# A minibinder for a bacterial PTS EIIA type-2 domain-containing protein

Target sequence: MRLSEMLKTNAINLRLKSRTKRDTLVEMVELLETGHGFNSQGEILDRVMRREAMMTTGIGNGVAIPHGKARSVDRMAAACGVAPEGIDFESEDGQPTYLFVLFVSPENAATLHVRVLANISRLLKEETVRKALREAKSPEAFLTVLQSAESAYIP

Starting binder: RRRRRRRRRRRRRRLERRLERLEEKADFLFGQVIKDYYRKGLSGDDSNDFFDVIVKVLESGLEPMEEEEEEEEEEEEEEEE

Here is the predicted structure of the unmutated complex.
């Protein structure tokens, strides 16, 4: 499953308002829930925060991939956010994070969960992809960049 | 009839628990690679090699999960015959 298939333009925010790691996770989960029509009553945020507390998902080069599994979702879903000025996401490299890819999985999708995480990592390995996503001028442009990158780098 | 349905439910729950353990292992290794990279003080030009390791670790976790799913499907087909 490709990231672009899990995403809607309503779940893309190119100018996150948050300034802390916690507020960023809250803002990203709200973006995902609003964009996809979920009402998890706090479950998604709880699961994402618990996963993040185990080990950071800030993988360096300005990127983080917060994620979690929740009983209240029935499908894979994602949200993307850009923080142009950078957010201290407690990445182990000590650098700010600018590009956020959040996804949530239903409980019975363990194989798909890992495959999606690997595919996101493969896309964001490419500096040209990271730069184009950060510079996108609209959610639609962001999604187009993502789809083009998927065609080039995902089998 | 009832016994067959109960056996399928038990097998499905066992598969789900095995897949959850494998997924937790893959996610743990993903986090461990990030931690080990920065503990060694690597930064800058080594970033492409780092992402390659992350992808390899995650994809190595997928093969056993796919094998477990195939084995359970084969067992269910044999029981239906």
């Amino acid at each position: 499953m490709r990231l672009s298939e899990m995403l809607k333009t309503n779940a893309i925010n190119l100018r996150l308002k948050s300034r802390t790691k916690r507020d960023t996770l809250v803002e990203m989960v709200e973006l995902l829930e609003t964009g996809h029509g979920f009402n998890s009553q706090g479950e998604i945020l709880d699961r994402v925060m618990r996963r993040e507390a185990m080990m950071t998902t800030g993988i360096g080069n300005g990127v983080a991939i917060p994620h979690g599994k929740a009983r209240s979702v029935d499908r894979m879903a994602a949200a993307c956010g850009v923080a142009p000025e950078g957010i201290d996401f407690e990445s182990e490299d000590g650098q700010p994070t600018y590009l956020f890819v959040l996804f949530v999985s239903p409980e019975n999708a363990a194989t798909l969960h890992v495959r999606v995480l690997a595919n996101i990592s493969r896309l964001l390995k490419e500096e040209t992809v990271r730069k184009a996503l950060r510079e996108a001028k609209s959610p639609e442009a962001f999604l187009t960049v993502l789809q083009s990158a998927e065609s080039a780098y995902i089998p | 009839r009832r016994r067959r349905r109960r056996r399928r439910r038990r097998r499905r729950r066992r598969l789900e628990r095995r897949l959850e353990r494998l997924e937790e292992k893959a996610d743990f290794l993903f986090g461990q690679v990030i931690k080990d990279y920065y503990r060694k003080g690597l930064s800058g030009d080594d970033s492409n090699d780092f992402f390659d390791v992350i992808v390899k670790v995650l994809e190595s976790g997928l093969e056993p999960m796919e094998e477990e799913e195939e084995e359970e499907e084969e067992e269910e087909e044999e029981e239906e015959e």

All structures here, and all gains, losses and ties, are computed estimates rather than measurements.

## Helix 1 and its neighbors

The first step is Phe30Met/Gly31Ser, both in the binder's helix 1. Phe30 rests against target Ile59 and Leu117, while Gly31 only grazes target Met55. The variant ranks worse, so the starting design remains the template. Ser31 adds a hydrogen bond to target Arg51, but Met30 reaches only Leu117. A flexible chain may bridge these hydrophobic residues less well than a broad ring.

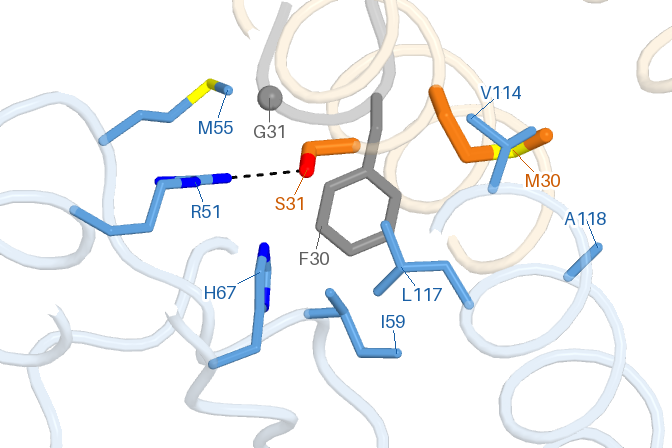
Phe30Met/Gly31Ser near target Arg51, Met55, Ile59 and Leu117, with old side chains gray, new ones orange and target residues blue. Each close-up shows one of several predicted models, with close polar atoms joined by dashes; the text goes by what most predictions agree on, which may be fewer bonds.

Glu16Leu/Phe30Met pairs the same methionine with a change at Glu16, which has no lasting target contact. This design ranks far worse. Leu16 finds no partner either, and Met30 again misses target Ile59. That loss is the visible suspect, though Leu16 could act indirectly.

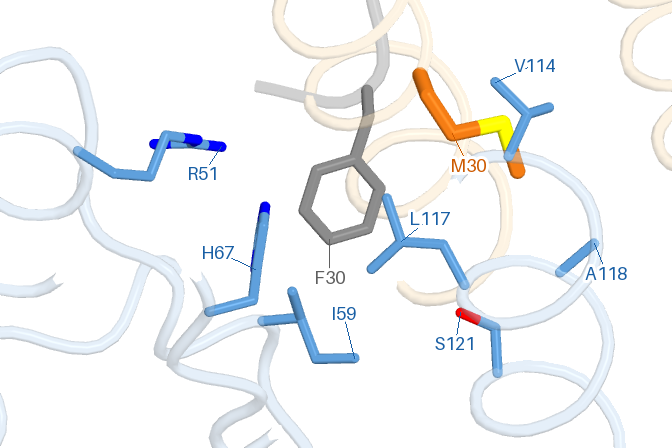
Phe30Met beside target Ile59 and Leu117.

In Phe28His/Leu58Arg, Phe28 starts against target Met55, and Leu58, in helix 2, against target Val114, Leu117 and Ala118. The pair ranks far worse, with no reliable binding mode predicted. Burying arginine's charge in a hydrophobic patch is probably costly, and histidine also makes position 28 more polar.

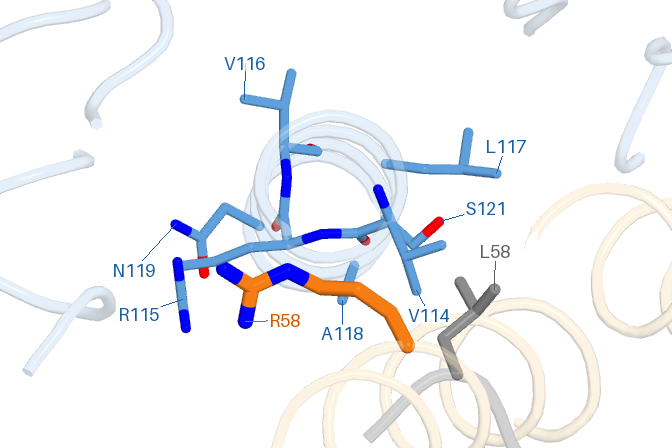
Leu58Arg overlaid on the template's pose, near target Val114, Leu117 and Ala118.

Phe28Ala/Phe30Met/Ile34Ala alters both phenylalanines along with Ile34, another neighbor of target Ile59. The result ranks far worse, and the binder's placement becomes uncertain. Together the changes likely remove too much nonpolar surface.

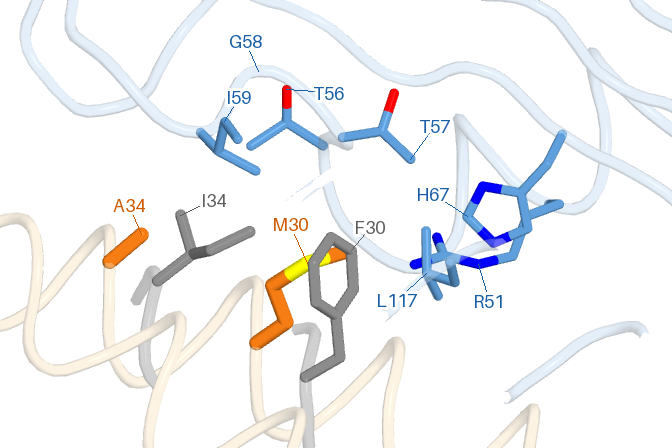
Phe30Met/Ile34Ala overlaid on the template's pose, around target Ile59 and Leu117.

Next comes Gly31Ser/Tyr38Phe, where Tyr38 lies against target Glu92 and Asp93. It ranks far worse and yields no dependable complex. Tyrosine's hydroxyl may suit these acidic neighbors better than a bare ring, but its effect cannot be separated from the serine's.

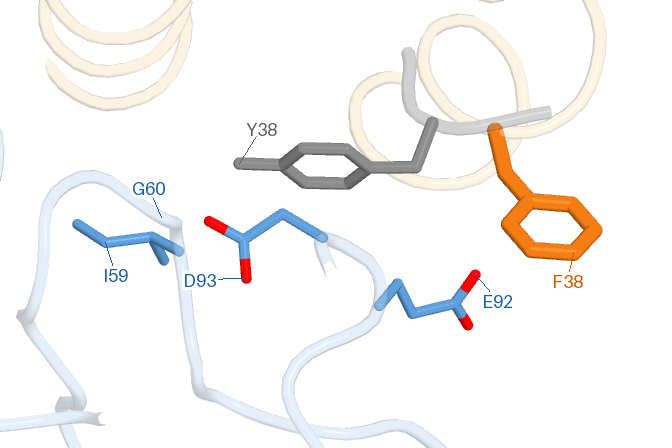
Tyr38Phe overlaid on the template's pose, next to target Glu92 and Asp93.

## Polar and nonpolar contacts on both helices

Gly31Trp/Glu59Ile replaces the glycine near target Met55 and a helix 2 glutamate that forms a salt bridge with target Arg122. These changes rank far worse, leaving the binding mode unresolved. Tryptophan may be too bulky for the space, and isoleucine cannot pair with a charge.

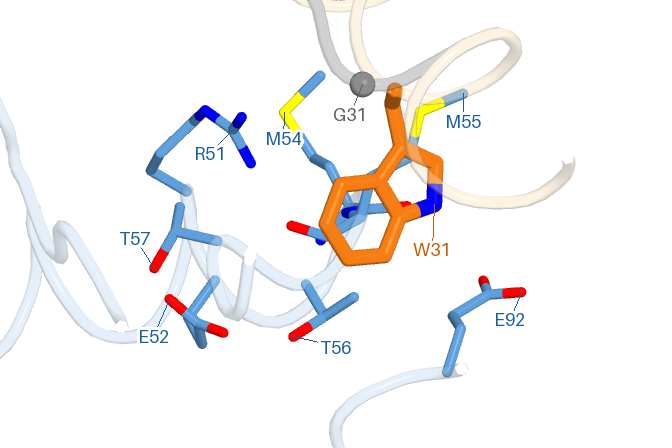
Gly31Trp overlaid on the template's pose, near target Arg51 and Met55.

Glu23Thr/Asp27Thr/Tyr38Arg runs along helix 1. Glu23 touches target Ala110 and Val114 and hydrogen-bonds to His113. Asp27 makes a salt bridge with target Arg51 and a hydrogen bond to His67, while Tyr38 meets target Glu92 and Asp93. The variant ranks far worse, without a trustworthy structure for the complex. Neutral threonines probably cannot replace the carboxylates, whatever Arg38 might offer its acidic neighbors.

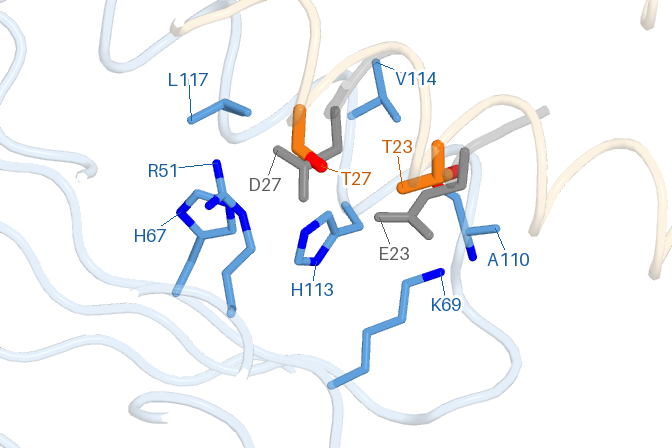
Glu23Thr/Asp27Thr with target Arg51, His67 and His113.

With Phe28Gln/Leu62Lys, the residues replaced are the ring on target Met55 and a leucine against target Thr111, Val114 and Arg115. This combination ranks far worse, and no convincing docking emerges. Both sites become polar, and Lys62 may be repelled by Arg115.

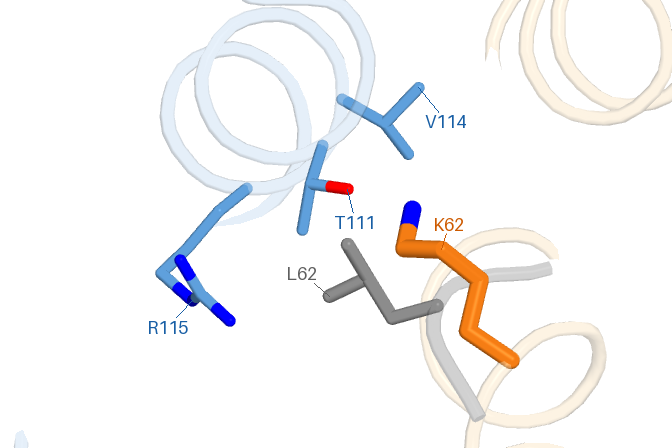
Leu62Lys overlaid on the template's pose, facing target Thr111, Val114 and Arg115.

The following step is Arg14Glu/Ile34Val/Phe51Trp. Arg14 makes no persistent contact, Ile34 touches target Ile59, and Phe51, in helix 2, sits among target Ile59, Asn61, Leu124 and Lys125. The design ranks better and becomes the template, carrying all three changes forward.

Trp51 adds contact with target Ser121 and hydrogen-bonds to Asn61, Val34 keeps Ile59 and gains Glu92, and Glu14 stays clear. Elsewhere, binder Glu20 and Glu23 now engage target Lys69, while binder Asp52 and Leu58 lose some packing. Tryptophan's larger ring, with its hydrogen-bond donor, plausibly suits this partly polar site, though no change is tested alone.

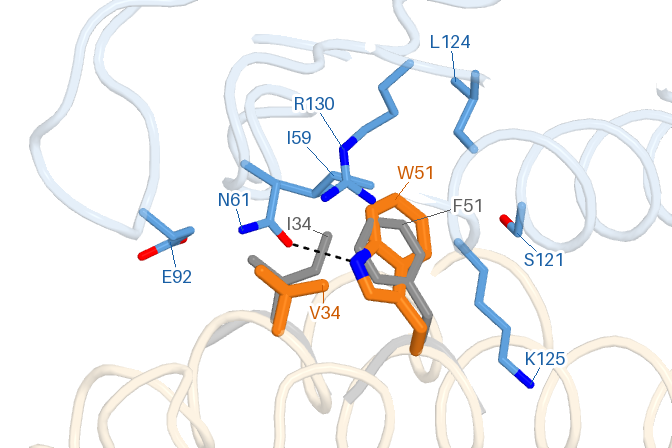
Ile34Val/Phe51Trp among target Ile59, Asn61, Glu92, Ser121, Leu124 and Lys125.

## Around target Lys69 and His113

Glu23Gln/Lys35Arg involves Glu23, now salt-bridged to target Lys69 and still hydrogen-bonded to His113, and Lys35, which touches target Glu92. It ranks worse than the new template. Gln23 keeps only a neutral hydrogen bond to Lys69 and loses the one to His113. Arg35 gains a salt bridge with Glu92 and contact with target Met55, apparently too little to compensate.

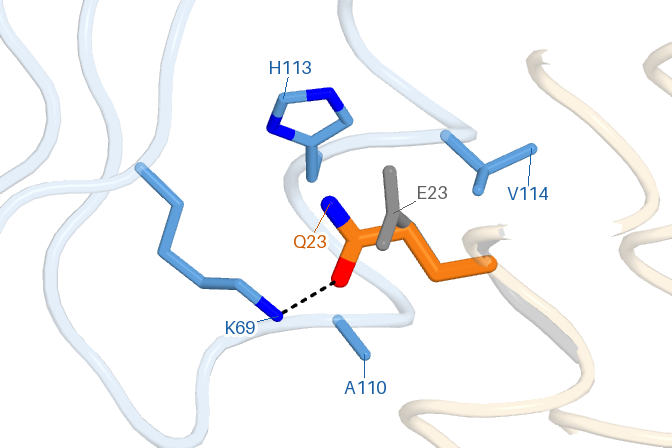
Glu23Gln with target Lys69, Ala110, His113 and Val114.

Leu19Tyr/Glu23Ser changes the same glutamate and a leucine that brushes target Ala110 and Thr111. The outcome ranks far worse, and the binder cannot be placed reliably. Serine lacks glutamate's charge and reach, and tyrosine may crowd the edge of the interface.

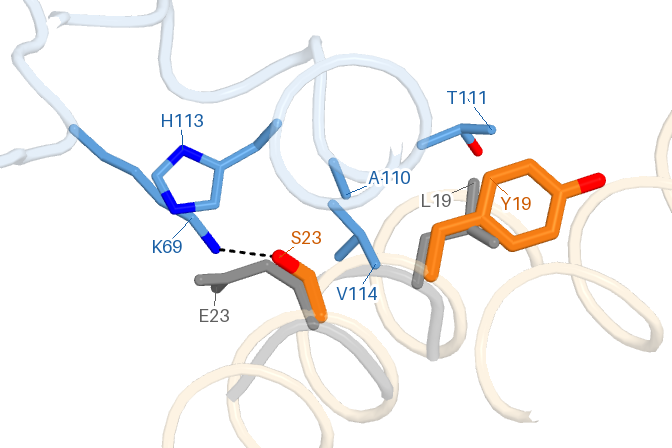
Leu19Tyr/Glu23Ser near target Lys69, Ala110, Thr111 and His113.

Glu23Asp/Val34Tyr shortens the acid at target Lys69 and enlarges the residue against target Ile59 and Glu92. This pair ranks far worse, with the complex poorly defined. Aspartate may fall short of its partners, or tyrosine may not fit, so keeping the charge is not enough in this combination.

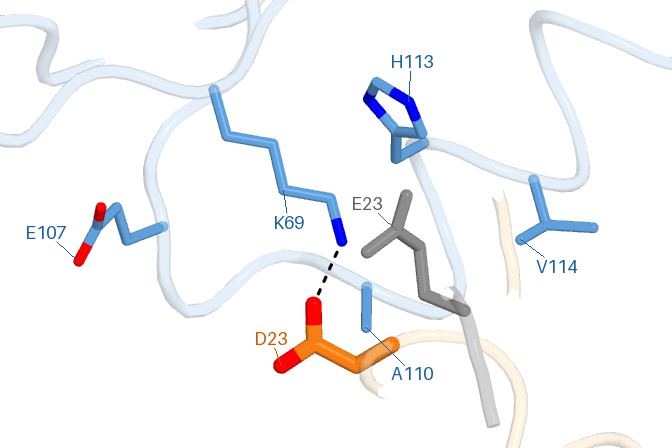
Glu23Asp near target Lys69, Glu107 and His113.

## The middle of the interface and its flanks

In Gly31Ser/Val55Ile, Gly31 still only skims target Met55, and Val55, in helix 2, lies against target Ser121 and Arg122. The variant ranks better, and both changes enter the template.

Ser31 hydrogen-bonds to target Arg51 and settles against Met55, while Ile55 extends to target Lys125. Binder Lys35 also picks up target Met55, and binder Phe50 meets target Ile59 and Gly60. Both replacements seem to fill spare room with little added bulk. Serine's earlier setbacks may therefore reflect the changes that accompanied it, or the different template.

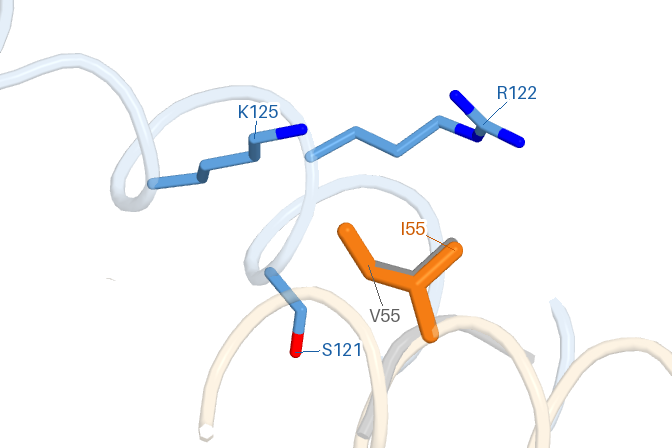
Val55Ile against target Ser121, Arg122 and Lys125.

Phe30Met/Ile55Glu replaces the ring spanning target Ile59 and Leu117, together with the new isoleucine. It ranks far worse, giving no credible bound arrangement. Despite the basic target residues nearby, position 55 may need nonpolar packing, although Met30 could also account for the drop.

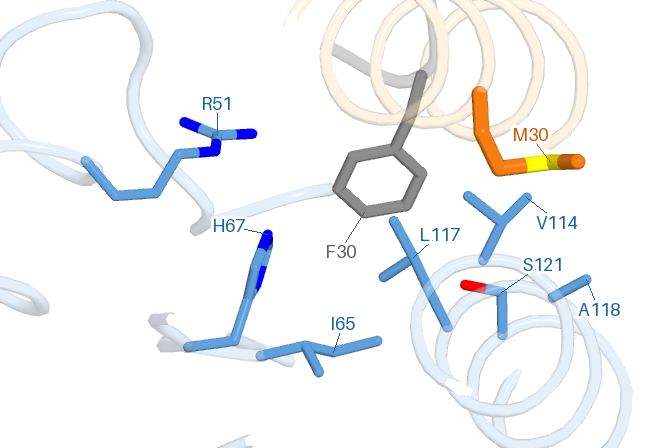
Phe30Met near target Val114, Leu117 and Ala118.

Glu24Asp/Phe30Val combines a change at that ring with one at Glu24, which is in marginal contact with target Lys69. The design ranks far worse. Asp24 remains marginal, but Val30 holds neither Ile59 nor Leu117, and binder Ala26, Asp27 and Ile55 lose contacts too. Valine is probably too short to support this region.

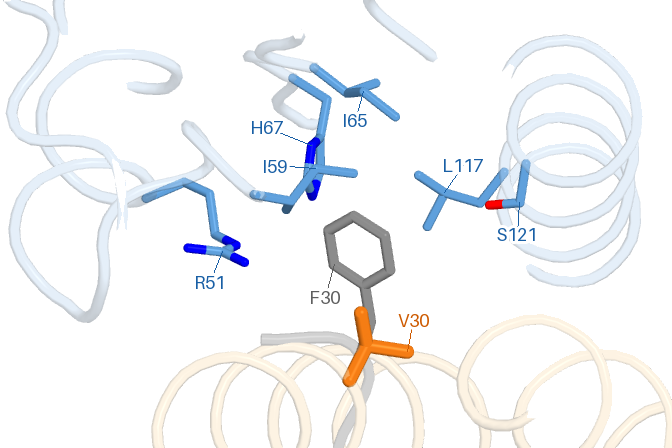
Phe30Val near target Ile59 and Leu117.

Glu20Tyr/Asp52Tyr/Ile54Tyr spans both helices. Glu20 pairs with target Lys69, though it lies near the like-charged Glu107. Asp52 pairs with target Lys125, and Ile54 lightly touches target Ile59 and Ser121. The variant ranks far worse, and its position on the target is unclear. Trading salt bridges for bulky rings is a likely cause.

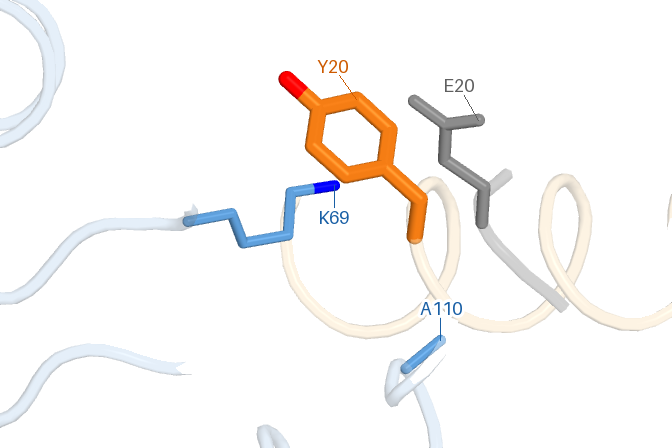
Glu20Tyr overlaid on the template's pose, near target Lys69 and Ala110.

Phe30Met/Val34Ala/Ser47Ala changes Phe30 and Val34, which share target Ile59, and a loop serine just within reach of target Asn61. It ranks far worse. The alanines keep their predecessors' partners, but Met30 again misses Ile59, and binder Phe50 loses target Gly60 and Asn61. Packing around this target loop appears to loosen.

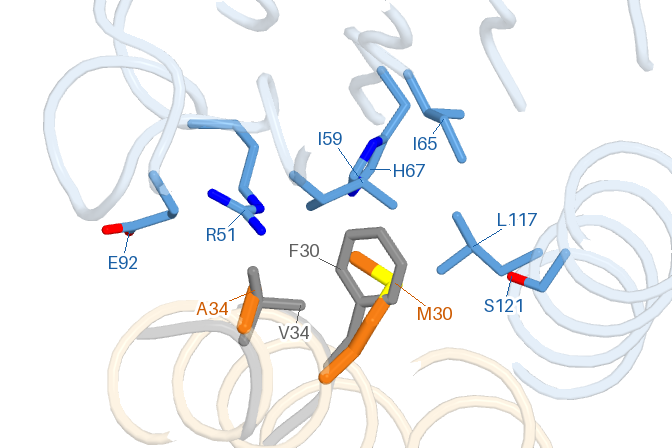
Phe30Met/Val34Ala around target Ile59, Glu92 and Leu117.

## What the target asks of a binder

The best design overall carries Arg14Glu/Gly31Ser/Ile34Val/Phe51Trp/Val55Ile. It ranks far better than the start, and its interface is predicted with confidence.

Final binder: RRRRRRRRRRRRRELERRLERLEEKADFLFSQVVKDYYRKGLSGDDSNDFWDVIIKVLESGLEPMEEEEEEEEEEEEEEEE

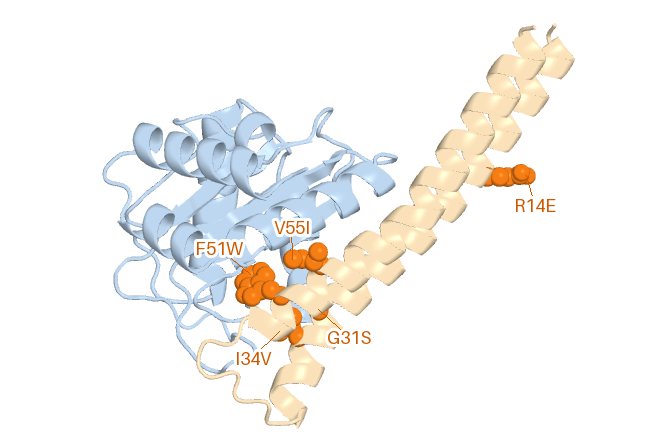
The whole final complex, with the target pale blue, the binder pale orange and side chains that differ from the start as orange spheres.

The predictions favor a hydrophobic center. Binder Phe30 spans target Ile59 and Leu117, and every variant replacing it ranks worse. Binder Leu58 and Leu62 cover the target helix around Val114, and binder Phe28 covers target Met55. Around these, the favored residues are tryptophan at 51, a small hydrogen-bonding serine at 31, and compact branched side chains at 34 and 55.

The models also favor acids facing the target's basic residues: binder Glu20 and Glu23 at target Lys69, Asp27 at target Arg51, Asp52 at target Lys125, and Glu59 at target Arg122. Binder Tyr38 is best kept beside target Glu92 and Asp93.

Because the changes come in groups, these preferences are inferences. The predictions argue against shrinking the central ring, putting charges at binder positions 55, 58 or 62, neutralizing or shortening Glu23, and placing large aromatics at 31 or 34.